# Fitting a minibinder to the charged loops of a crystallin-family protein

Arginine poses an awkward problem for a binder, because its tip is charged while its stem is hydrocarbon. This site, on a beta/gamma crystallin family protein from an unclassified Symploca, presented several arginines on loops, mixed with asparagines and a few nonpolar side chains. A 63-residue minibinder had to accommodate them all.

Target sequence, possibly a single domain of the protein: MSSIDSKLQELHTIPGVEDLSQENAATCSGGAITLYGLRNHRGANISFQGGAISNLNNLNFGDRASSIEITGNKPWRLWARPNFGGLSKIFLPGKYNLGIILNNNVESIARID

Starting binder: MTMKELYRFLAKNPSVKQLSRLLNGLIMKIDFYENVGDKKNVKEYERMEEIAAAVRDKKKRAQ

In silico complex, binder last:
Amino acid sequence: MSSIDSKLQELHTIPGVEDLSQENAATCSGGAITLYGLRNHRGANISFQGGAISNLNNLNFGDRASSIEITGNKPWRLWARPNFGGLSKIFLPGKYNLGIILNNNVESIARID
Amino acid sequence: MTMKELYRFLAKNPSVKQLSRLLNGLIMKIDFYENVGDKKNVKEYERMEEIAAAVRDKKKRAQ
Repeated sequence: MSSIDSKLQELHTIPGVEDLSQENAATCSGGAITLYGLRNHRGANISFQGGAISNLNNLNFGDRASSIEITGNKPWRLWARPNFGGLSKIFLPGKYNLGIILNNNVESIARID
Repeated sequence: MTMKELYRFLAKNPSVKQLSRLLNGLIMKIDFYENVGDKKNVKEYERMEEIAAAVRDKKKRAQ
């Protein structure tokens, strides 16, 4: 039905994401991930322009993601435990509602370069 | 589940784990009603999801 809540949302750029000088340009062309706390890309969200986040709990977003959006042309991998542990899934660019393994259970993420 | 039942559950001060299980159940209902085209129930369960998630998130921050 409606795939877009049409309000522009501010992207959260969180200090804890490692930032390499070339990453800014590559992130714009390579894609970003936004994690949403509710189904269908609603609610509180946090975005990353690339890199890896070893523990989303340090950013108060551990086990909160229920949907995601990946832009650009690089996939992202999401894990059920911190430090890239436990069950995981790789997502290509697109919009997704997370399945039973990862829904409300994502604790680390990384872009696959 | 009704909204009244949700508030009774929340009044019992459920754990983060219990809230995550509740949220997974609510999300399954959202998916179900979307698939059958029941927009009224989609909206109702989305509101319940919002409320339960807010409680879970607040409880996680306090830990």

Every structure and outcome described here was computed, not measured. In each round, a script made substitutions in the parent sequence, meaning the best design so far. All substituted positions belong to the binder, which met the target through helices 2 and 3.

## The arginine loops and the asparagine pair

Round 1 tested p.Lys39Ser/p.Glu49Leu in helix 3. The binder's Lys39 had no steady contact. Its Glu49 lay against the target's Leu38 and Arg39, hydrogen-bonded to the Arg39 backbone and formed a salt bridge with Arg42. Grafting the pair onto the parent sequence greatly loosened its predicted grip. No reliable pose emerged. Leucine can make neither polar interaction, a plausible cause, although this round did not separate the substitutions.

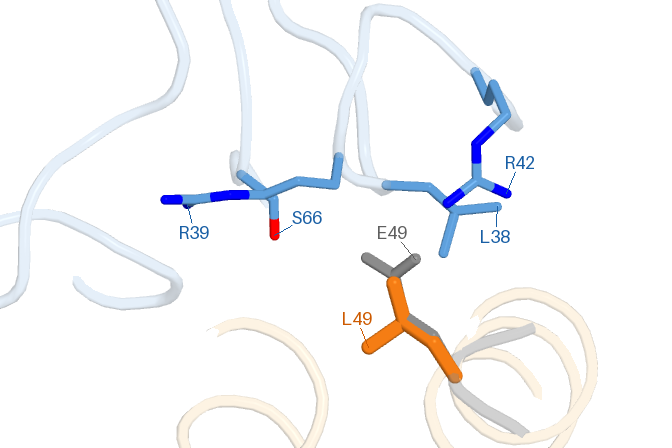
The p.Glu49Leu substitution, laid onto the parent's pose near the target's Leu38, Arg39 and Arg42, with the old side chain gray, the new one orange and target residues blue. Dashes in these pictures mark polar contacts in a single prediction; only those that persist from model to model count as bonds in the text.

Round 2 combined p.Asn24Asp/p.Asp57Lys. Asn24 hydrogen-bonded to the target's Asn103 and Asn104, while Asp57 packed and paired with the target's Arg64. The combination was predicted to be highly detrimental to binding, and its placement was uncertain. Aspartate lacks asparagine's hydrogen-bond donor, and lysine would face a like charge, so either could have been responsible.

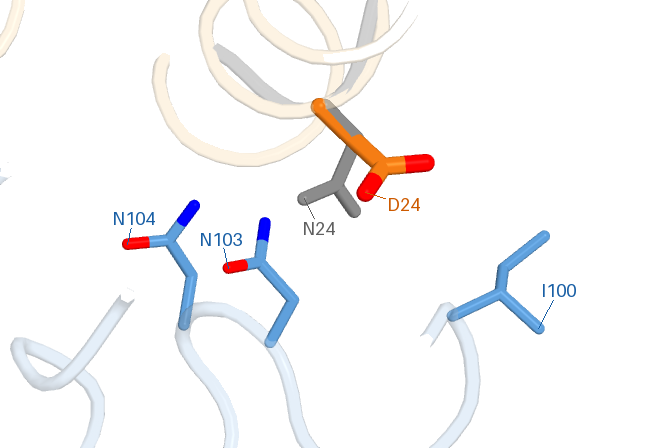
The p.Asn24Asp substitution, laid onto the parent's pose beside the target's Ile100, Asn103 and Asn104.

Round 3 introduced p.Lys60His, where the lysine only brushed the target's Asn57, Gly62 and Asp63. With this substitution, the modelled association deteriorated. Histidine grazed Asn57 alone. Being shorter and mostly neutral, it was perhaps a poorer partner for the acidic Asp63.

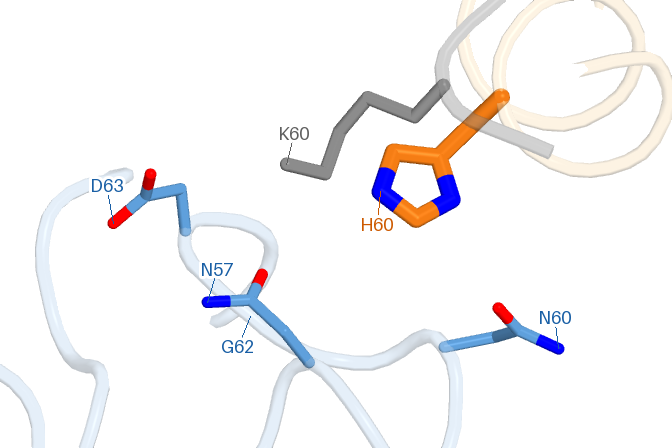
The p.Lys60His substitution near the target's Asn57, Asn60, Gly62 and Asp63.

Round 4 brought p.Ile30Leu/p.Arg56Lys. Ile30 scarcely reached the target's Asn40 and Arg42. Arg56 hydrogen-bonded to the target's Asn104 and Asp63 backbone, but pressed against the similarly charged Arg64. Predicted affinity improved, and the variant became the parent sequence.

Leu30 now rested on the target's Arg39, while Lys56 kept only the Asp63 backbone bond. Elsewhere, the binder's Glu34 gained a salt bridge to Arg39, its Lys60 settled against Gly62, and its Asn24 lost the bond to Asn104. Better packing and less repulsion were both plausible, and neither substitution could claim the gain alone.

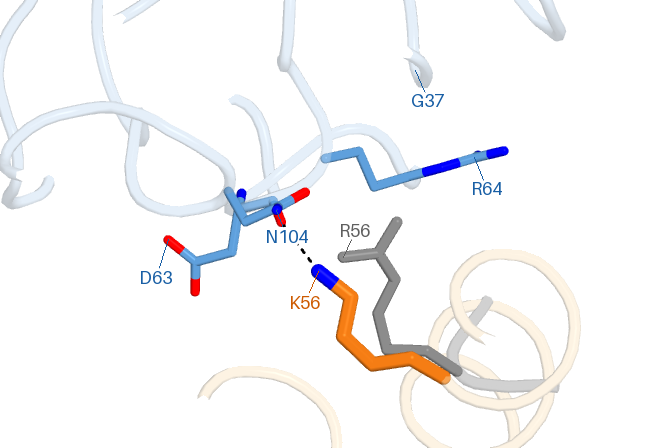
The p.Arg56Lys substitution among the target's Gly37, Asp63, Arg64 and Asn104.

## Charged side chains along the binding face

Round 5 tried p.Glu50Val, at a glutamate that leaned on the target's Leu38. When introduced into this binder, it severely impaired predicted binding. Valine still touched Leu38, Lys56 gained a bond to the target's Asn104 backbone, and Lys60 left the target's Gly62. These contacts hardly explained so large a loss. Valine's weaker helix preference, or the removal of an acid from a positive neighborhood, may have mattered.

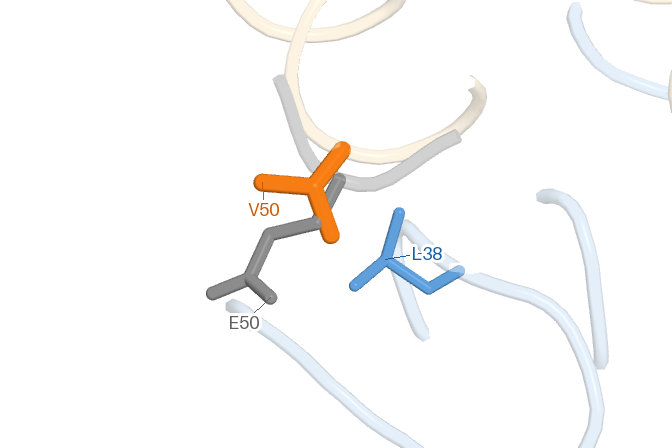
The p.Glu50Val substitution beside the target's Leu38.

Round 6 made p.Glu46Lys, replacing a residue that packed and formed a salt bridge with the target's Arg42. The computed interaction was undermined. Lysine kept the packing but set two positive charges together, the likely penalty. Glu50 picked up a bridge to Arg42, while Glu34 lost its bridge to the target's Arg39.

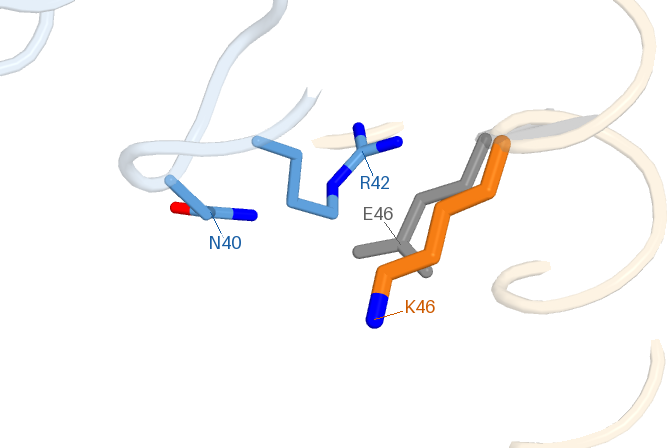
The p.Glu46Lys substitution near the target's Asn40 and Arg42.

Round 7 paired p.Glu34Ile/p.Glu50Gln. Glu34 bridged to the target's Arg39 and hydrogen-bonded to Asn40, and Glu50 touched the target's Leu38. Grafting both onto the parent sequence sharply weakened its modelled hold, leaving no dependable pose. Removing two acids from a surface facing arginines probably cost electrostatic attraction.

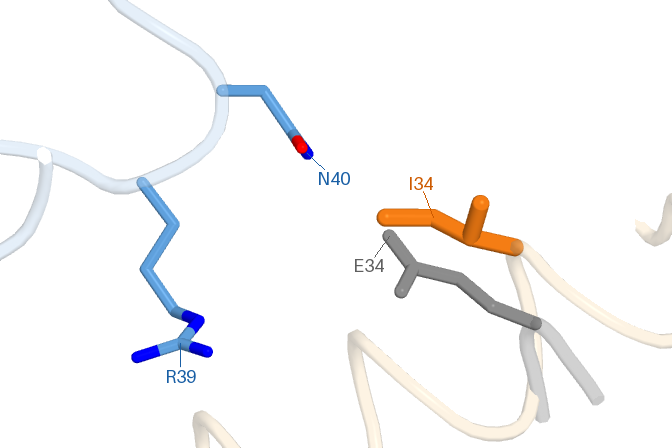
The p.Glu34Ile substitution near the target's Arg39 and Asn40.

Round 8 revisited p.Lys60His. In this parent, the lysine hydrogen-bonded to the target's Asn57, packed against Gly62 and Asp63, and formed a salt bridge with Asp63. The substitution was again predicted to be detrimental. Histidine only skimmed those residues, supporting the inference that this position needed reach and positive charge.

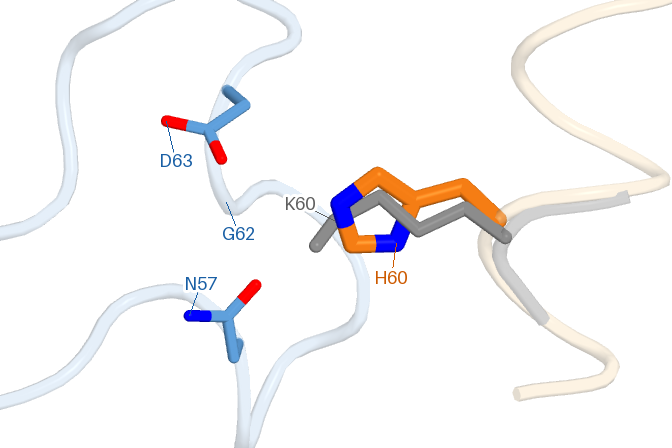
The p.Lys60His substitution near the target's Asn57, Gly62 and Asp63.

## Helix 2 and the loop around the target's Arg39

Round 9 tested p.Leu23Met, at a leucine in faint contact with the target's Asn104. With it, the modelled association worsened. Methionine lightly touched the target's Gly37 and Asn104. Glu50 gained a bridge to the target's Arg42, and Lys60 traded packing on Gly62 for a backbone hydrogen bond. The contacts offered no clear explanation.

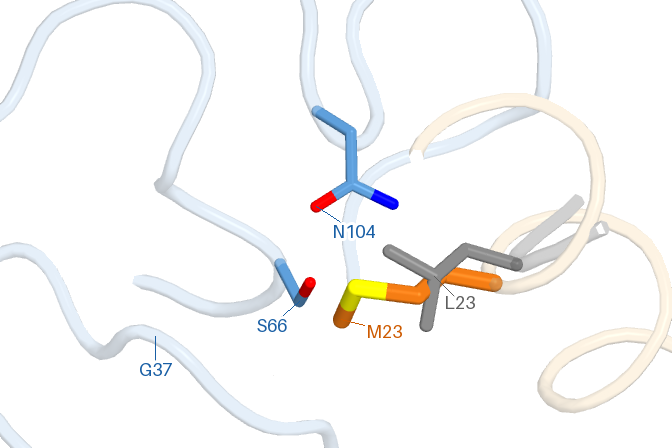
The p.Leu23Met substitution near the target's Gly37, Ser66 and Asn104.

Round 10 examined p.Glu49Leu alone. The glutamate touched the target's Leu38, bonded to the Arg39 backbone and paired with Arg42. Predicted affinity was badly compromised, and no convincing pose remained. This substitution was therefore damaging without p.Lys39Ser, probably because nonpolar contact could not replace a carboxylate serving both backbone and side chain.

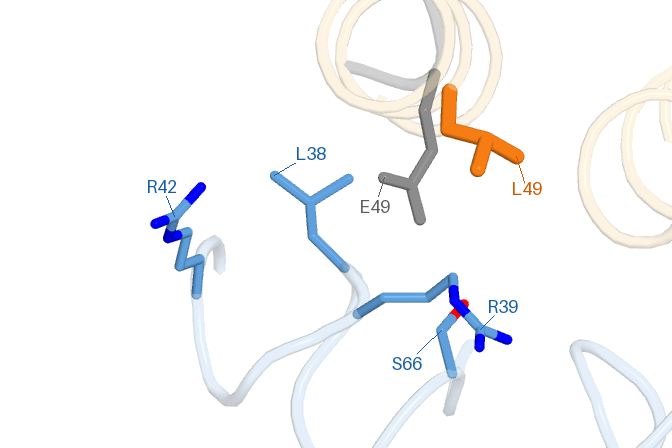
The p.Glu49Leu substitution near the target's Leu38, Arg39, Arg42 and Ser66.

Round 11 joined p.Leu23Thr/p.Glu34Ile. Leu23 grazed the target's Asn104, and Glu34 engaged the target's Arg39 and Asn40. Together, the substitutions strongly impaired predicted binding, and the binder could not be placed with confidence. Losing Glu34's polar interactions was a likely cause, though both new residues are also beta-branched and less suited to a helix.

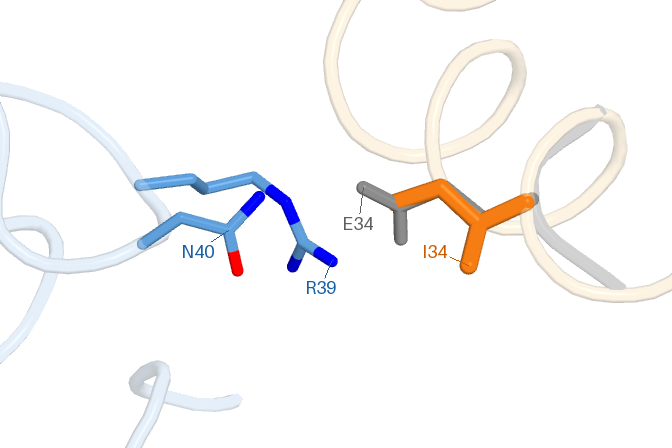
The p.Glu34Ile substitution, laid onto the parent's pose near the target's Arg39 and Asn40.

Round 12 introduced p.Leu30Glu, where leucine packed against the target's Arg39. The computed interaction was severely undermined, with no trustworthy pose. An acid beside an arginine might look attractive, but this position apparently suited a nonpolar side chain, perhaps because a charge there would be partly buried.

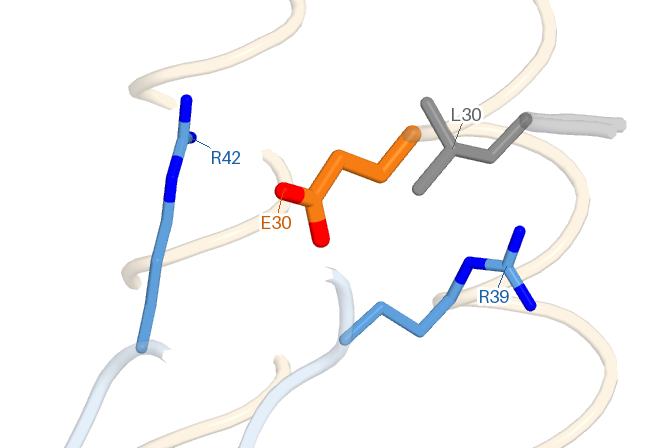
The p.Leu30Glu substitution near the target's Arg39 and Arg42.

Round 13 combined p.Asn24Gln/p.Glu34Ala. Asn24 hydrogen-bonded to the target's Asn103, while Glu34 held the target's Arg39 and Asn40. Grafting these onto the parent sequence greatly loosened its predicted grip and left the pose unresolved. Glutamine could have displaced the amide, and alanine offered no polar group. Their separate effects remained unknown.

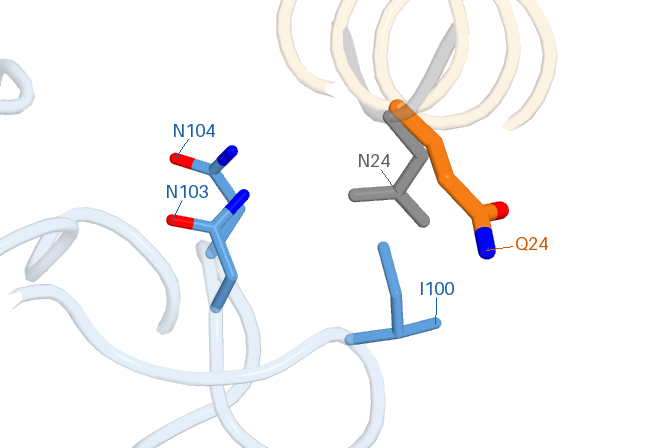
The p.Asn24Gln substitution, laid onto the parent's pose near the target's Ile100, Asn103 and Asn104.

## Between the target's Arg39 and Ile100

Round 14 tried p.Gln18Gly/p.Ile27Met. Gln18 had no lasting target contact, and Ile27 lay against the target's Arg39. The pair was predicted to benefit binding and was carried forward. Gly18 also stayed clear of the target, whereas Met27 packed on the target's Ile100 and Asn103. Methionine's flexible reach plausibly suited that patch, although a contribution from glycine could not be excluded.

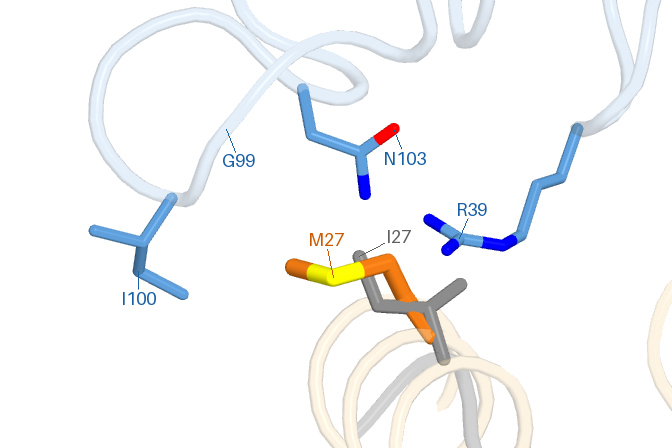
The p.Ile27Met substitution among the target's Arg39, Gly99, Ile100 and Asn103.

Round 15 tested p.Glu34Ala/p.Glu49Gln. Glu34 engaged the target's Arg39 and Asn40, and Glu49 contacted the target's Leu38, Arg39 backbone and Arg42. With both replaced, the modelled association deteriorated drastically, and no credible pose was found. Glutamine preserves glutamate's shape, but neither replacement could form a salt bridge, which suggested that charge mattered.

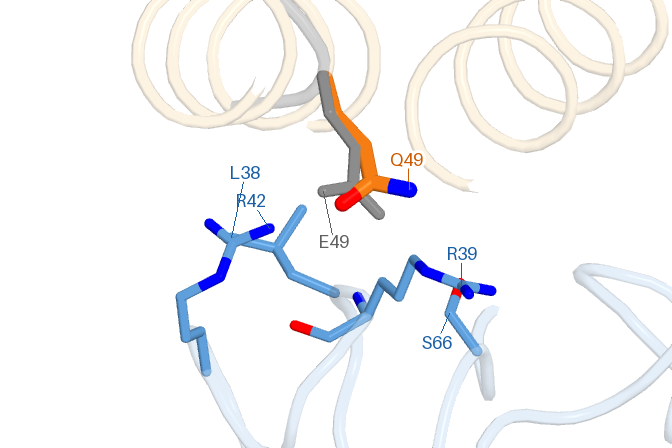
The p.Glu49Gln substitution, laid onto the parent's pose near the target's Leu38, Arg39, Arg42 and Ser66.

Round 16 made p.Asp31Glu, at an aspartate that formed a salt bridge with the target's Arg39. Predicted affinity improved, and this became the parent sequence. Glu31 made only slight contact with Arg39, while Glu34 gained packing against it. Losing a salt bridge did not explain a gain, but the closer fit of Glu34 or glutamate's stronger helix preference might have.

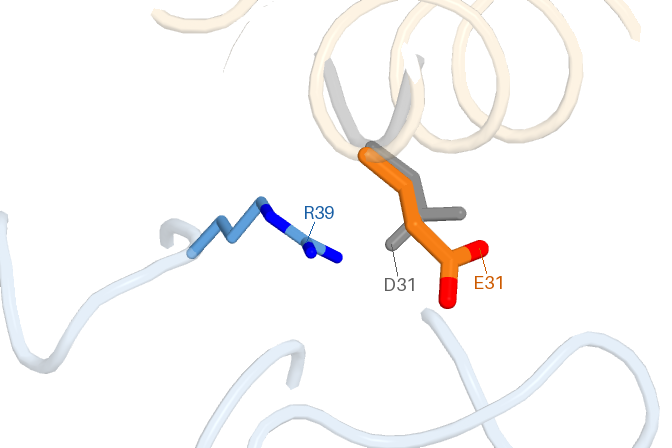
The p.Asp31Glu substitution beside the target's Arg39.

Round 17 brought p.Leu22Ser/p.Met27Glu. Leu22 made no steady target contact, and Met27 covered the target's Ile100 and Asn103. When introduced together, the substitutions heavily impaired predicted binding.

Ser22 remained off the interface, while Glu27 packed on the target's Arg39 and hydrogen-bonded to Ser66, Asn103 and Asn104. Asn24 regained its Asn104 bond, Glu31 packed on Arg39 and Glu50 bridged to Arg42, but Glu34 and Glu49 lost their Arg39 packing. The added polar contacts may not have repaid the cost of stripping water from a carboxylate, or serine may have weakened the binder's fold.

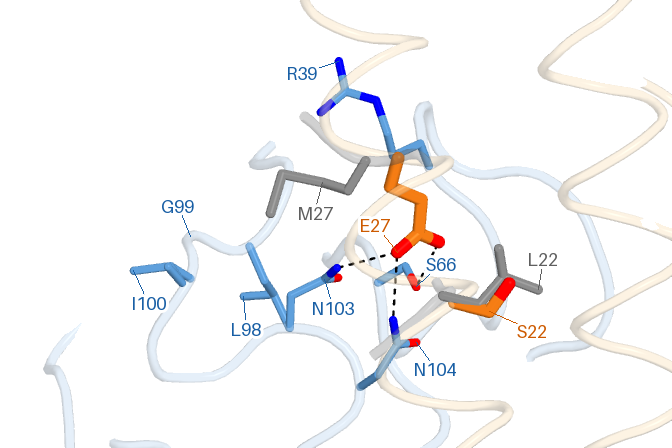
The p.Leu22Ser/p.Met27Glu substitutions, shown with the target's Arg39, Ser66, Ile100, Asn103 and Asn104.

Round 18 paired p.Asn24Ser/p.Glu50Asp. Asn24 packed on the target's Ile100 and bonded to Asn103, and Glu50 rested on the target's Leu38. The computed interaction was deeply undermined, and the pose became unreliable. Both side chains were shortened, so either might have fallen short of its partner.

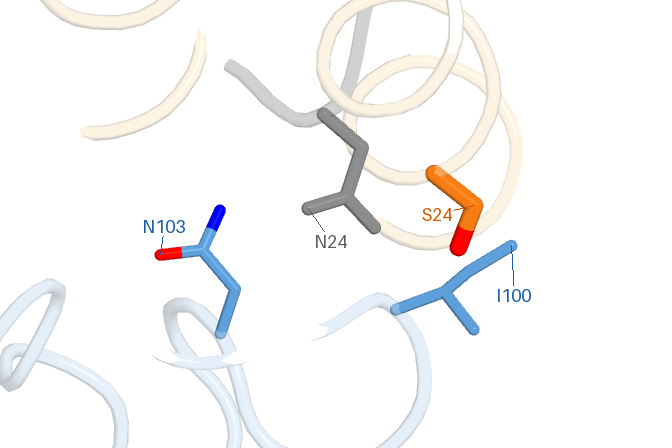
The p.Asn24Ser substitution near the target's Ile100 and Asn103.

## What this target wants from a binder

The best design came from round 16 and carried p.Gln18Gly/p.Ile27Met/p.Ile30Leu/p.Asp31Glu/p.Arg56Lys. It had a confidently modelled interface and was predicted to bind far better than the start.

Final binder: MTMKELYRFLAKNPSVKGLSRLLNGLMMKLEFYENVGDKKNVKEYERMEEIAAAVKDKKKRAQ

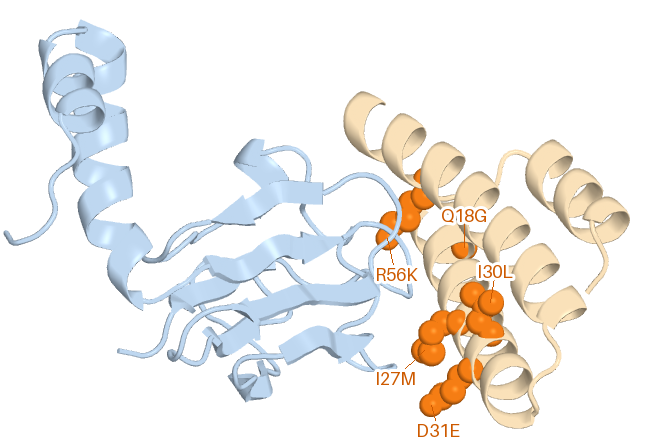
The whole final complex, with the target pale blue, the binder pale orange and the side chains that differ from the start as orange spheres.

The predictions favored acids facing the target's arginines. The binder's Glu49 and Glu46 served Arg42, with Glu49 also bonding to the Arg39 backbone. Glu34 served Arg39 and Asn40, and Asp57 served Arg64, although these two were only changed alongside other residues. Glutamate was also preferred to valine at binder position 50, against the target's Leu38, and to aspartate at position 31.

Between these charges, the models favored nonpolar packing, with the binder's Leu30 on the target's Arg39, Met27 on Ile100 and Asn103, and Leu23 on Asn104. The binder's Asn24 supplied an amide for Asn103 and was never replaced in an improved design. Around the target's Asp63, the best design used Lys56 for the backbone and Lys60 for the carboxylate.

The predictions argued against removing the acids at binder positions 46, 49 and 50, putting a charge at 30 or shortening Lys60 to histidine. They also cautioned against judging a design by its new hydrogen bonds or salt bridges, since several variants gained them and were still predicted to bind less well.